Fitting an antibody Fv to a DUF6916 domain

The surface covered by the antibody lay across several strands and adjoining loops of a DUF6916 domain-containing protein from Pseudomonadota. Valines and leucines were interspersed there with polar and charged side chains. Every structure and every change in binding described here came from a computational model that judged predicted interfaces, and none was measured.

Target sequence: MTTELTLDLFSPLVGQPFALDGAPEGPGLELVEATALPAQPAAPRHTPFSLVFRAADATGLAQGMARLHHARLGPVELFLVPVGQDAAGRYFQALFN

Starting antibody sequences: VH: EVQLVESGGGLIQPGGSLRLSCAASGFTFSSRYMSWVRQAPGKGLEWVSVIRIDGKTFYADSVKGRFTISRDNSKNTLYLQMNSLRAEDTAVYYCARVYVPFGMEVWGQGTTVTVSS VL: DIQLTQSPSFLSASVGDRVTITCRASQGIENLVAWYQQKPGKAPKLLIYAAAILQSGVPSRFSGSGSGTEFTLTISSLQPEDFATYYCLHTYGGRTFGLGTKVEIK

Computed backbone of the complex, before any changes:
Amino acid sequence: MTTELTLDLFSPLVGQPFALDGAPEGPGLELVEATALPAQPAAPRHTPFSLVFRAADATGLAQGMARLHHARLGPVELFLVPVGQDAAGRYFQALFN
Amino acid sequence: EVQLVESGGGLIQPGGSLRLSCAASGFTFSSRYMSWVRQAPGKGLEWVSVIRIDGKTFYADSVKGRFTISRDNSKNTLYLQMNSLRAEDTAVYYCARVYVPFGMEVWGQGTTVTVSS
Amino acid sequence: DIQLTQSPSFLSASVGDRVTITCRASQGIENLVAWYQQKPGKAPKLLIYAAAILQSGVPSRFSGSGSGTEFTLTISSLQPEDFATYYCLHTYGGRTFGLGTKVEIK
């Protein structure tokens, strides 16, 4: 069991779907980006990072906490913020500062 | 150190073709969306194209059917094939790494394309 | 097509001034706006995305706000290095930059 989420846990999962709790029949969210952020001396996290997910169907998704599930990670709770959209779906970011 | 270095710009006649390259270093290229943005002399920024990690591509209407974005992950290189060039394509072309689908956080220095008879 | 209208096109200000730049969209685009800074001869730099999220490494004197059709970029106390051209970009289905706002020394 992981007590702290790190970039290394998500990097191998880029391109994979995460199921949305409360909508297991839906397409879920695809992890499309997992990137390191510049370290800052005053920041609370020494290795900050960003995750970006794409929802092909964003019905019921808004800014806020979402519980996602992945076979390798189990449940993860992420604060998602909408950051863009295109023909493939709506994009949400989770920051780990 | 993350770097993006564009090359392949030059002077070309209308109707000609040119291929731009962008050499990437200092990050895992294959895991990032990449984009081209251009800026005509004395004008504002114009987004041109983006390529995703799964290879799907998107283009501005002004270049659709004439420009093709591509990548070679084994060479850490982004490309822009520009065909049927027009005078209005004259610009500095920037390669950019996408941080979020539309946030272009790392930019190259640009390469200049001049389309003139 | 969604059009972005920036105002003003040009702004003269002194160091220490509070500067506000406006971007208006031709239709509702929620919070899907980014702001860029460009200095002469340099590539643009991302400042803000999703209307109000400050990019990592950008000074806290920069802030963004707005939703729907009207968005603002604010510089709370202008510094010498902030004299530049600022662009908004929408990320709602397409990608269009505003025409820019040039901020110059008064």
């Amino acid at each position: 069991m992981t007590t702290e989420l790190t970039l290394d846990l998500f990097s191998p999962l880029v391109g994979q779907p995460f199921a949305l709790d409360g909508a297991p029949e839906g397409p879920g969210l695809e992890l499309v980006e997992a990137t390191a952020l510049p370290a800052q001396p005053a920041a609370p996290r020494h290795t900050p990072f960003s995750l970006v997910f794409r929802a092909a169907d964003a019905t019921g998704l808004a800014q806020g906490m979402a519980r996602l599930h992945h076979a390798r990670l189990g449940p993860v709770e992420l604060f998602l913020v909408p950051v863009g959209q295109d023909a493939a779906g709506r994009y949400f970011q989770a920051l780990f500062n | 150190e993350v770097q993006l270095v564009e090359s392949g710009g030059g002077l070309i006649q209308p109707g000609g073709s040119l291929r731009l390259s962008c050499a990437a270093s200092g990050f895992t290229f294959s895991s990032r969306y990449m984009s081209w943005v251009r800026q005509a002399p004395g004008k504002g920024l114009e987004w041109v194209s983006v390529i995703r990690i799964d290879g799907k591509t998107f283009y501005a209407d002004s270049v659709k059917g004439r420009f093709t974005i591509s990548r070679d992950n084994s060479k850490n290189t982004l490309y822009l094939q520009m065909n049927s060039l027009r005078a209005e394509d004259t610009a500095v072309y920037y390669c950019a790494r996408v941080y979020v689908p539309f946030g272009m956080e790392v930019w190259g220095q640009g390469t200049t394309v001049t389309v003139s008879s | 097509d969604i059009q972005l209208t920036q105002s003003p096109s040009f702004l003269s200000a002194s160091v220490g001034d509070r500067v506000t730049i406006t971007c208006r969209a031709s239709q509702g685009i929620e919070n899907l706006v980014a702001w860029y800074q460009q200095k002469p001869g340099k590539a643009p730099k991302l400042l803000i995305y999703a209307a109000a999220i400050l990019q990592s490494g950008v000074p806290s004197r920069f802030s963004g706000s707005g939703s729907g059709t009207e968005f603002t970029l604010t510089i709370s106390s202008l510094q010498p290095e902030d004299f530049a051209t600022y662009y908004c970009l929408h990320t709602y289905g397409g990608r269009t930059f505003g025409l820019g706002t040039k901020v110059e020394i008064k």

Residues were numbered sequentially along each chain, without an antibody numbering scheme. Each mutant was made from, and compared with, the best design so far, called the incumbent. The first incumbent was the starting antibody, which the model could not place reliably on the target.

The first mutant combined heavy-chain Y99G, in CDR-H3, with light-chain I53L, in CDR-L2, and scored below the incumbent. Glycine removed an aromatic side chain and may have loosened the loop, but neither design had a dependable pose from which to read contacts.

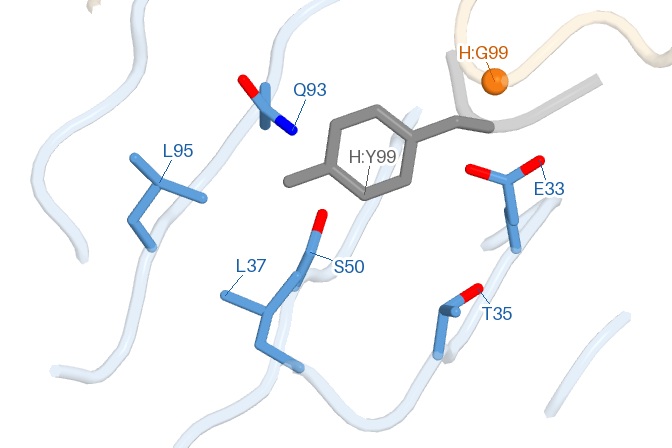
Heavy-chain Y99G, with the old side chain in gray, the new residue in orange, and target residues including Thr35, Leu37 and Gln93 in blue. In every panel, a dashed line is a polar contact in that particular model; the text follows the consensus of the predictions, so the two can differ.

With heavy-chain Y99E and P101F, both in CDR-H3, computed binding went down. One substitution traded a ring for a negative charge, and the other lifted proline's restraint on the backbone. The pose remained uncertain, so contacts offered no explanation.

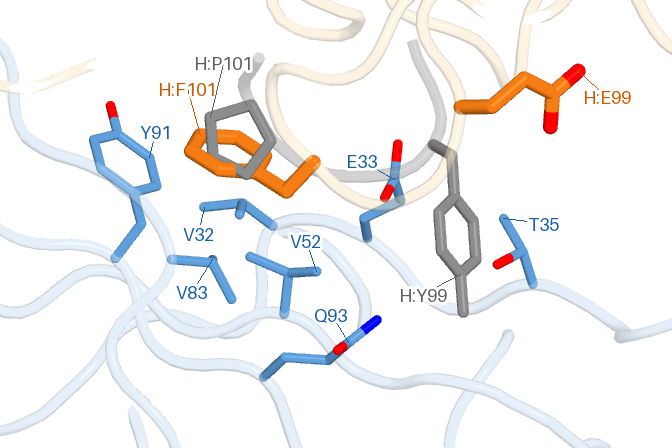
Heavy-chain Y99E and P101F, with target Glu33, Val52, Tyr91 and Gln93.

Heavy-chain V98T and Y99K made the antibody less likely to bind, by the model. Both made CDR-H3 more polar, possibly at the expense of useful hydrophobic surface, although no reliable complex emerged to show this.

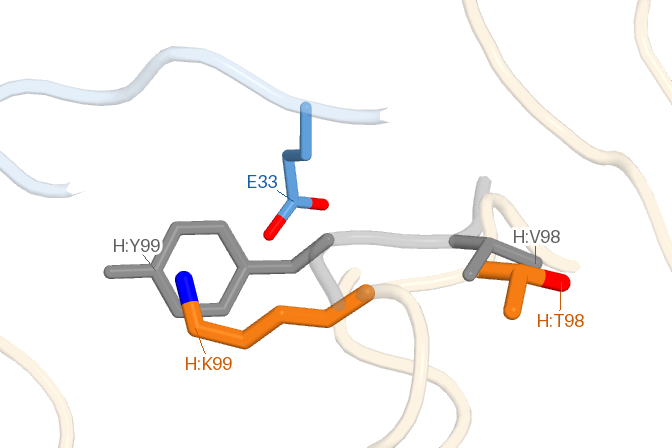
Heavy-chain V98T and Y99K with target Glu33, the old binder superimposed on the new pose.

Heavy-chain K56E, in CDR-H2, together with heavy-chain Y99L was predicted to bind more weakly. Leucine kept position 99 hydrophobic without tyrosine's ring or hydroxyl. Its effect could not be separated from the charge reversal, and the placement stayed unresolved.

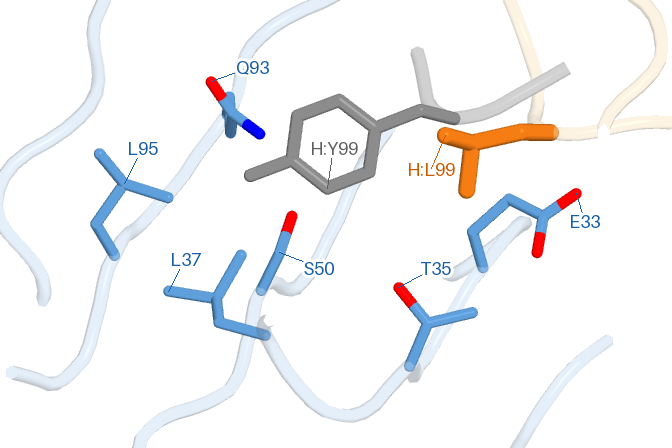
Heavy-chain Y99L, with target Thr35, Leu37, Ser50 and Gln93.

Pairing heavy-chain Y99H with light-chain S56N, in CDR-L2, lowered computed binding. Histidine offered a smaller, more polar ring than tyrosine, but there was again no trustworthy interface to interpret.

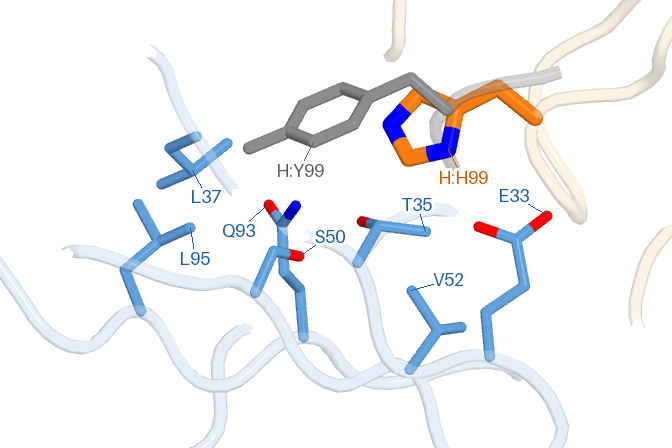
Heavy-chain Y99H, with target Thr35, Leu37, Val52 and Gln93.

A mutant carrying heavy-chain Y99G and the light-chain framework substitution Y49V scored below the incumbent. It gave up two tyrosines and found no settled pose. The repeated losses suggested that heavy-chain Tyr99 was useful, though it had never been replaced alone.

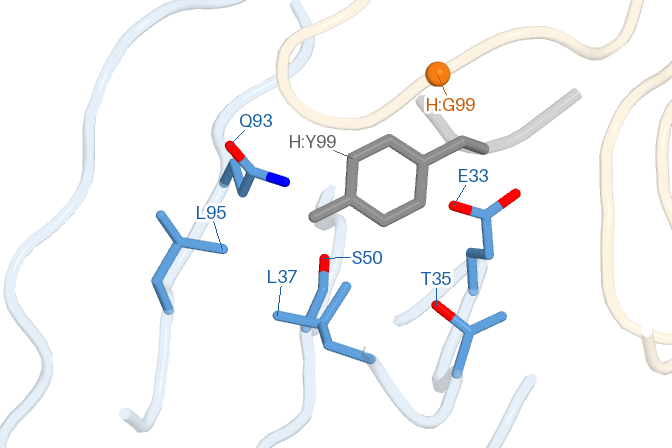
Heavy-chain Y99G, with target Glu33, Leu37, Ser50 and Leu95.

Light-chain G93I and R95Y, in CDR-L3, were predicted to weaken binding. A branched side chain in place of glycine may have restricted the loop, but the docking was too uncertain to tell. The starting antibody remained the incumbent.

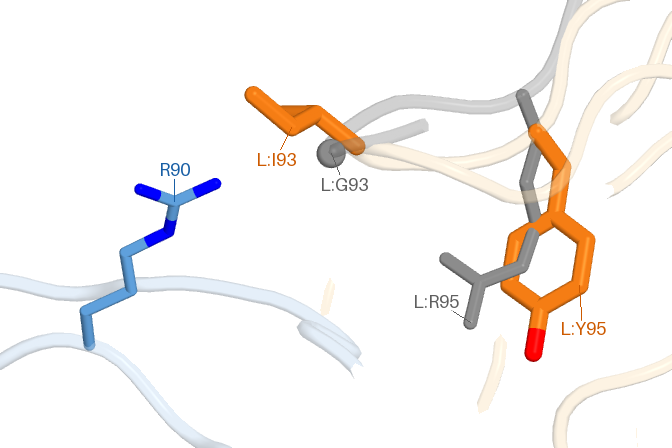
Light-chain G93I and R95Y with target Arg90, the old binder superimposed on the new pose.

Heavy-chain P101V with light-chain L32F, in CDR-L1, scored far above the incumbent. A well-defined pose now appeared. Heavy-chain Val101 lay against target Val52 and Tyr91, and its backbone formed a hydrogen bond to target Glu33. Proline lacks a backbone amide hydrogen, so valine plausibly supplied a missing donor. Light-chain Phe32 spread its broad ring over target Pro82, Val83, Gly84 and Gln85 and reached Arg90. Either substitution, or both, could have produced the gain, and both were carried forward.

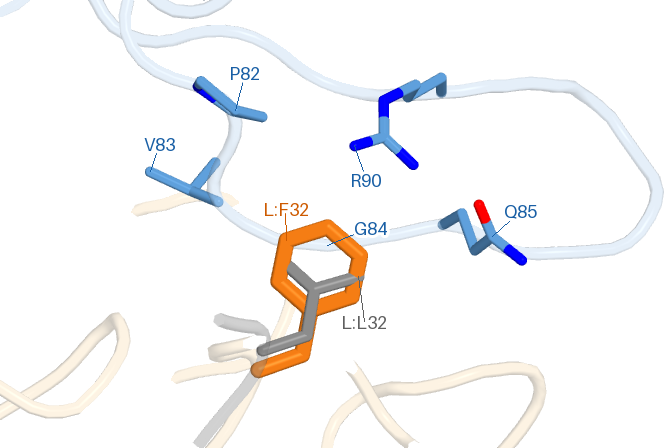
Light-chain L32F, with target Pro82, Val83, Gly84, Gln85 and Arg90.

Adding heavy-chain F58Y, in CDR-H2, and light-chain Y92D, in CDR-L3, raised computed binding. Heavy-chain position 58 had no persistent contact before or after. Light-chain Asp92, like the tyrosine before it, touched target Gln85 and hydrogen-bonded to it, so that contact did not require a ring. Elsewhere, heavy-chain Arg32 gained contact with target Glu33, while light-chain Phe32 lost target Arg90. These small shifts did not clearly explain the improvement. The mutant became the incumbent.

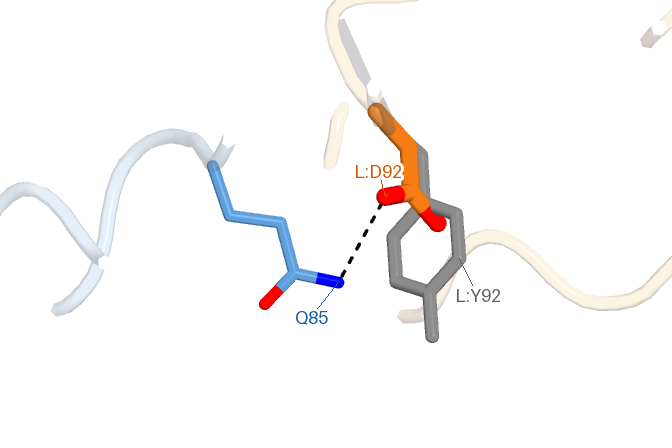
Light-chain Y92D, with target Gln85.

Heavy-chain I53K, in CDR-H2, and light-chain G94T, in CDR-L3, made the antibody far less likely to bind, by the model. Heavy-chain Ile53 had rested on target Val14, whereas the lysine hydrogen-bonded to the backbone of target Val32. Light-chain position 94 made no lasting contact in either form. Heavy-chain Phe102 gained target Val83, and light-chain Asn31 bonded to the backbone of target Pro82. However, heavy-chain Arg32 and Tyr99 both lost their packing against target Thr35, and Tyr99 also left target Leu37. Those losses, or strain from replacing a loop glycine, may have outweighed the gains.

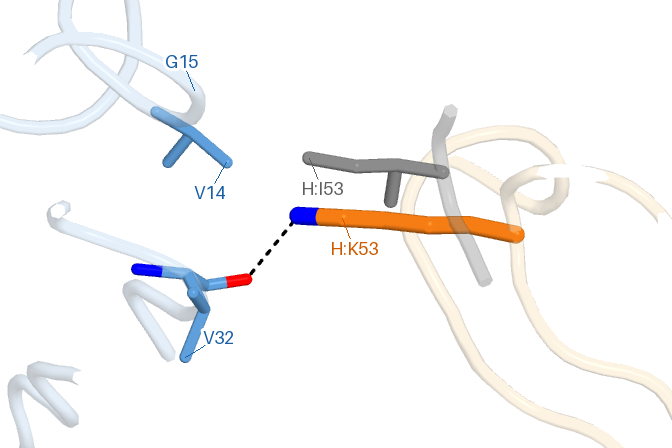
Heavy-chain I53K, with target Val14, Gly15 and Val32.

With heavy-chain V100H, in CDR-H3, and light-chain A50F, in CDR-L2, computed binding fell sharply. The histidine kept valine's backbone bond to target Glu33 and added a hydrogen bond to target Gln93, but lost the hydrophobic contact with target Val52. The phenylalanine pressed against target Val81 and Pro82, where alanine had only grazed Pro82 and Val83. Light-chain Phe32 and Ile53 gained contacts, while heavy-chain Arg32 lost target Glu33 and light-chain Ser56 lost target Pro38. The new contacts apparently could not make up for a disturbed fit.

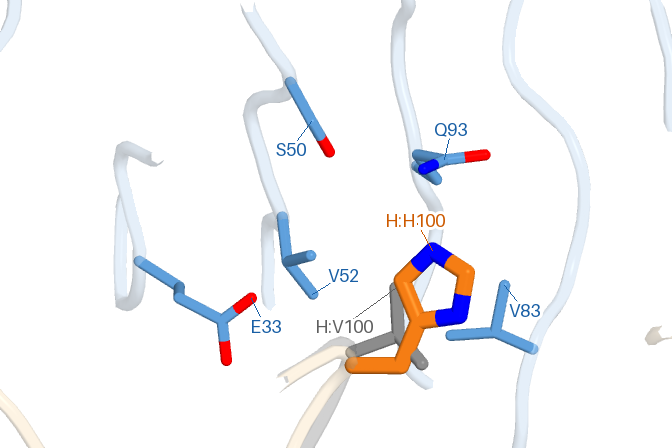
Heavy-chain V100H, with target Glu33, Val52 and Gln93.

Heavy-chain R52H and I53K, both in CDR-H2, left computed binding about level. Arg52 had stood near the similarly charged target Arg54, and histidine removed that pairing without forming a stable contact. The lysine only brushed target Val14 and Val32. Light-chain Asn31 and Ile53 picked up target Pro82 and Val81, respectively, but heavy-chain Arg32 let go of target Glu33 and Thr35. Gains and losses may have cancelled, and the incumbent was retained.

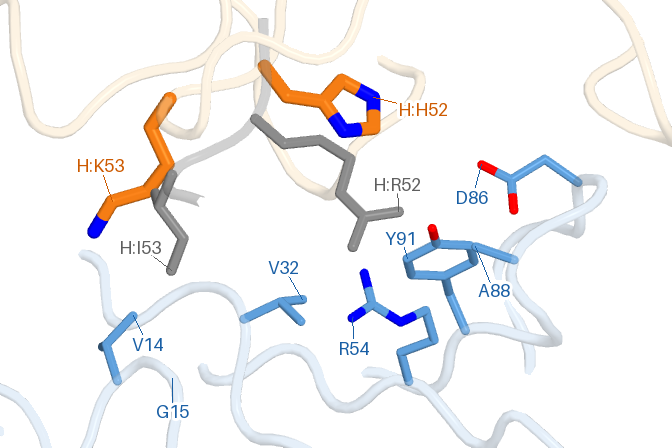
Heavy-chain R52H and I53K, with target Val14, Val32 and Arg54.

The mutant with heavy-chain Y99L and V100H was predicted to bind much more weakly. Tyr99 had lain against target Thr35, Leu37 and Ser50 and hydrogen-bonded to Gln93, whereas leucine merely skimmed target Glu33. His100 again bonded to target Gln93 and lost Val52, and heavy-chain Arg32 lost target Glu33. Leucine seemed unable to replace a side chain that provided both a flat packing surface and a polar tip, although the histidine may have shared the blame.

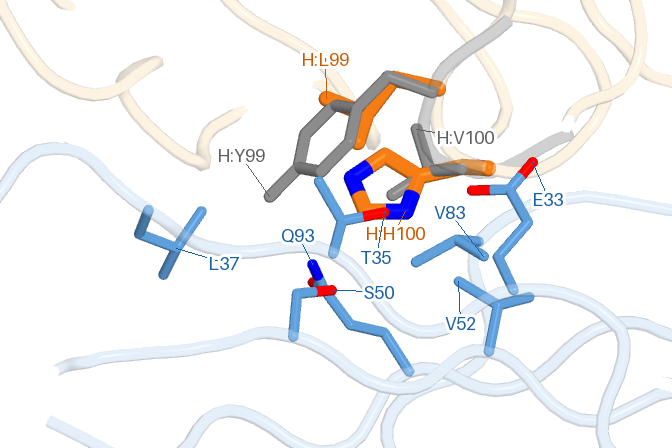
Heavy-chain Y99L and V100H, with target Thr35, Leu37, Val52 and Gln93.

Heavy-chain V98Y with light-chain Y49M scored far below the incumbent. The model could no longer position the antibody with confidence. Heavy-chain Val98 had made only glancing contact with target Glu33, but light-chain Tyr49, despite belonging to the framework, had met target Val83 and Gln93 and hydrogen-bonded to the latter. Methionine has no hydroxyl for such a bond, and a tyrosine at the base of CDR-H3 may also have crowded that loop.

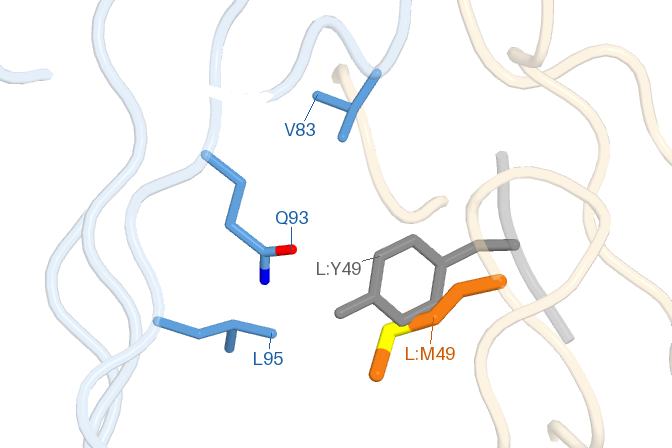
Light-chain Y49M with target Val83, Gln93 and Leu95, the mutant superimposed on the earlier design's pose.

Heavy-chain R32Y, in CDR-H1, and heavy-chain V100Y sent computed binding steeply down. This mutant also lacked a reliable pose. In the incumbent, Arg32 had touched target Glu33 and hydrogen-bonded to Thr35, while Val100 had fitted against target Val52 and Gln93. Tyrosine may have been too large for the valine's place, but the two substitutions could not be judged separately.

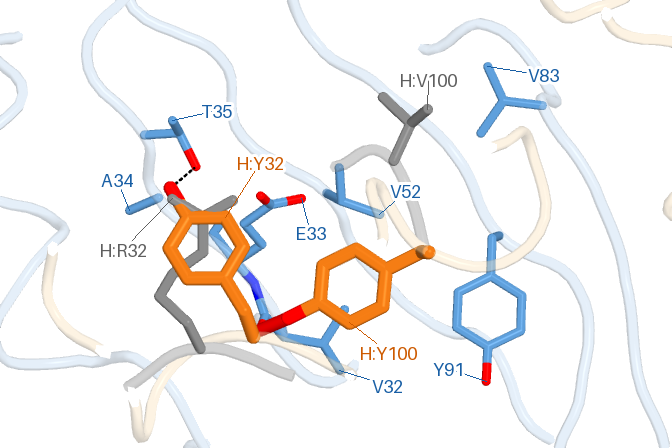
Heavy-chain R32Y and V100Y, with target Glu33, Thr35 and Val52.

Heavy-chain I53K combined with heavy-chain G103Q, in CDR-H3, was predicted to bind more tightly. The lysine made lighter contact with target Val14 than isoleucine had, and position 103 had no consistent contact as either residue. Heavy-chain Phe102 gained target Val83 and light-chain Asn31 bonded to the backbone of target Pro82, while heavy-chain Arg32 lost target Glu33 and Thr35. Glutamine may have influenced the loop's shape, but the contacts did not settle the cause. I53K had now accompanied a large loss, a draw and a gain, so its own worth was unclear. Both substitutions were kept.

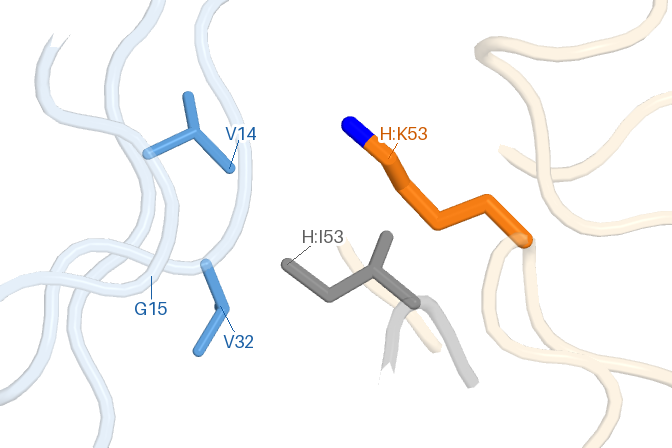
Heavy-chain I53K, with target Val14, Gly15 and Val32.

This mutant was the best design overall, scoring far above the starting antibody with a confidently predicted interface. It carried heavy-chain I53K, F58Y, P101V and G103Q, and light-chain L32F and Y92D.

Final antibody sequences: VH: EVQLVESGGGLIQPGGSLRLSCAASGFTFSSRYMSWVRQAPGKGLEWVSVIRKDGKTYYADSVKGRFTISRDNSKNTLYLQMNSLRAEDTAVYYCARVYVVFQMEVWGQGTTVTVSS VL: DIQLTQSPSFLSASVGDRVTITCRASQGIENFVAWYQQKPGKAPKLLIYAAAILQSGVPSRFSGSGSGTEFTLTISSLQPEDFATYYCLHTDGGRTFGLGTKVEIK

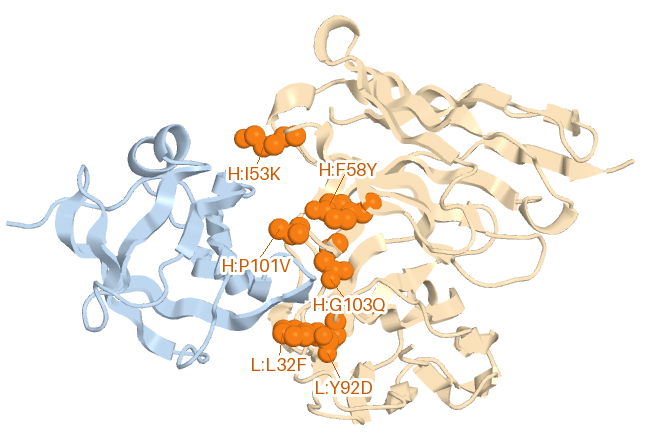
The whole final complex, with the target in pale blue, the antibody in pale orange, and side chains that differ from the start as orange spheres.

Against this target, the predictions favored an interface shared between CDR-H3 and the light chain. In the heavy chain, they favored tyrosine at 99, to cover target Leu37 and Ser50 and bond to Gln93, followed by compact hydrophobic residues at 100 and 101. These met target Val52 and Tyr91 while their backbones bonded to target Glu33. The aromatic heavy-chain Phe102 extended the contact over target Val83 to Gln85.

In the light chain, the favored design placed an aromatic ring at 32 across target Pro82 to Gln85, and a tyrosine at 49 against target Val83 and Gln93. Light-chain Thr91, Asp92 and Gly93 held target Gln85 through hydrogen bonds, and the acidic light-chain Glu30 formed a salt bridge with target Arg90.

Because substitutions always came in pairs, the warnings were inferences. The predictions argued against replacing heavy-chain Tyr99 or light-chain Tyr49, against a ring at heavy-chain 100 or proline at 101, and against branched side chains in place of light-chain Gly93 and Gly94.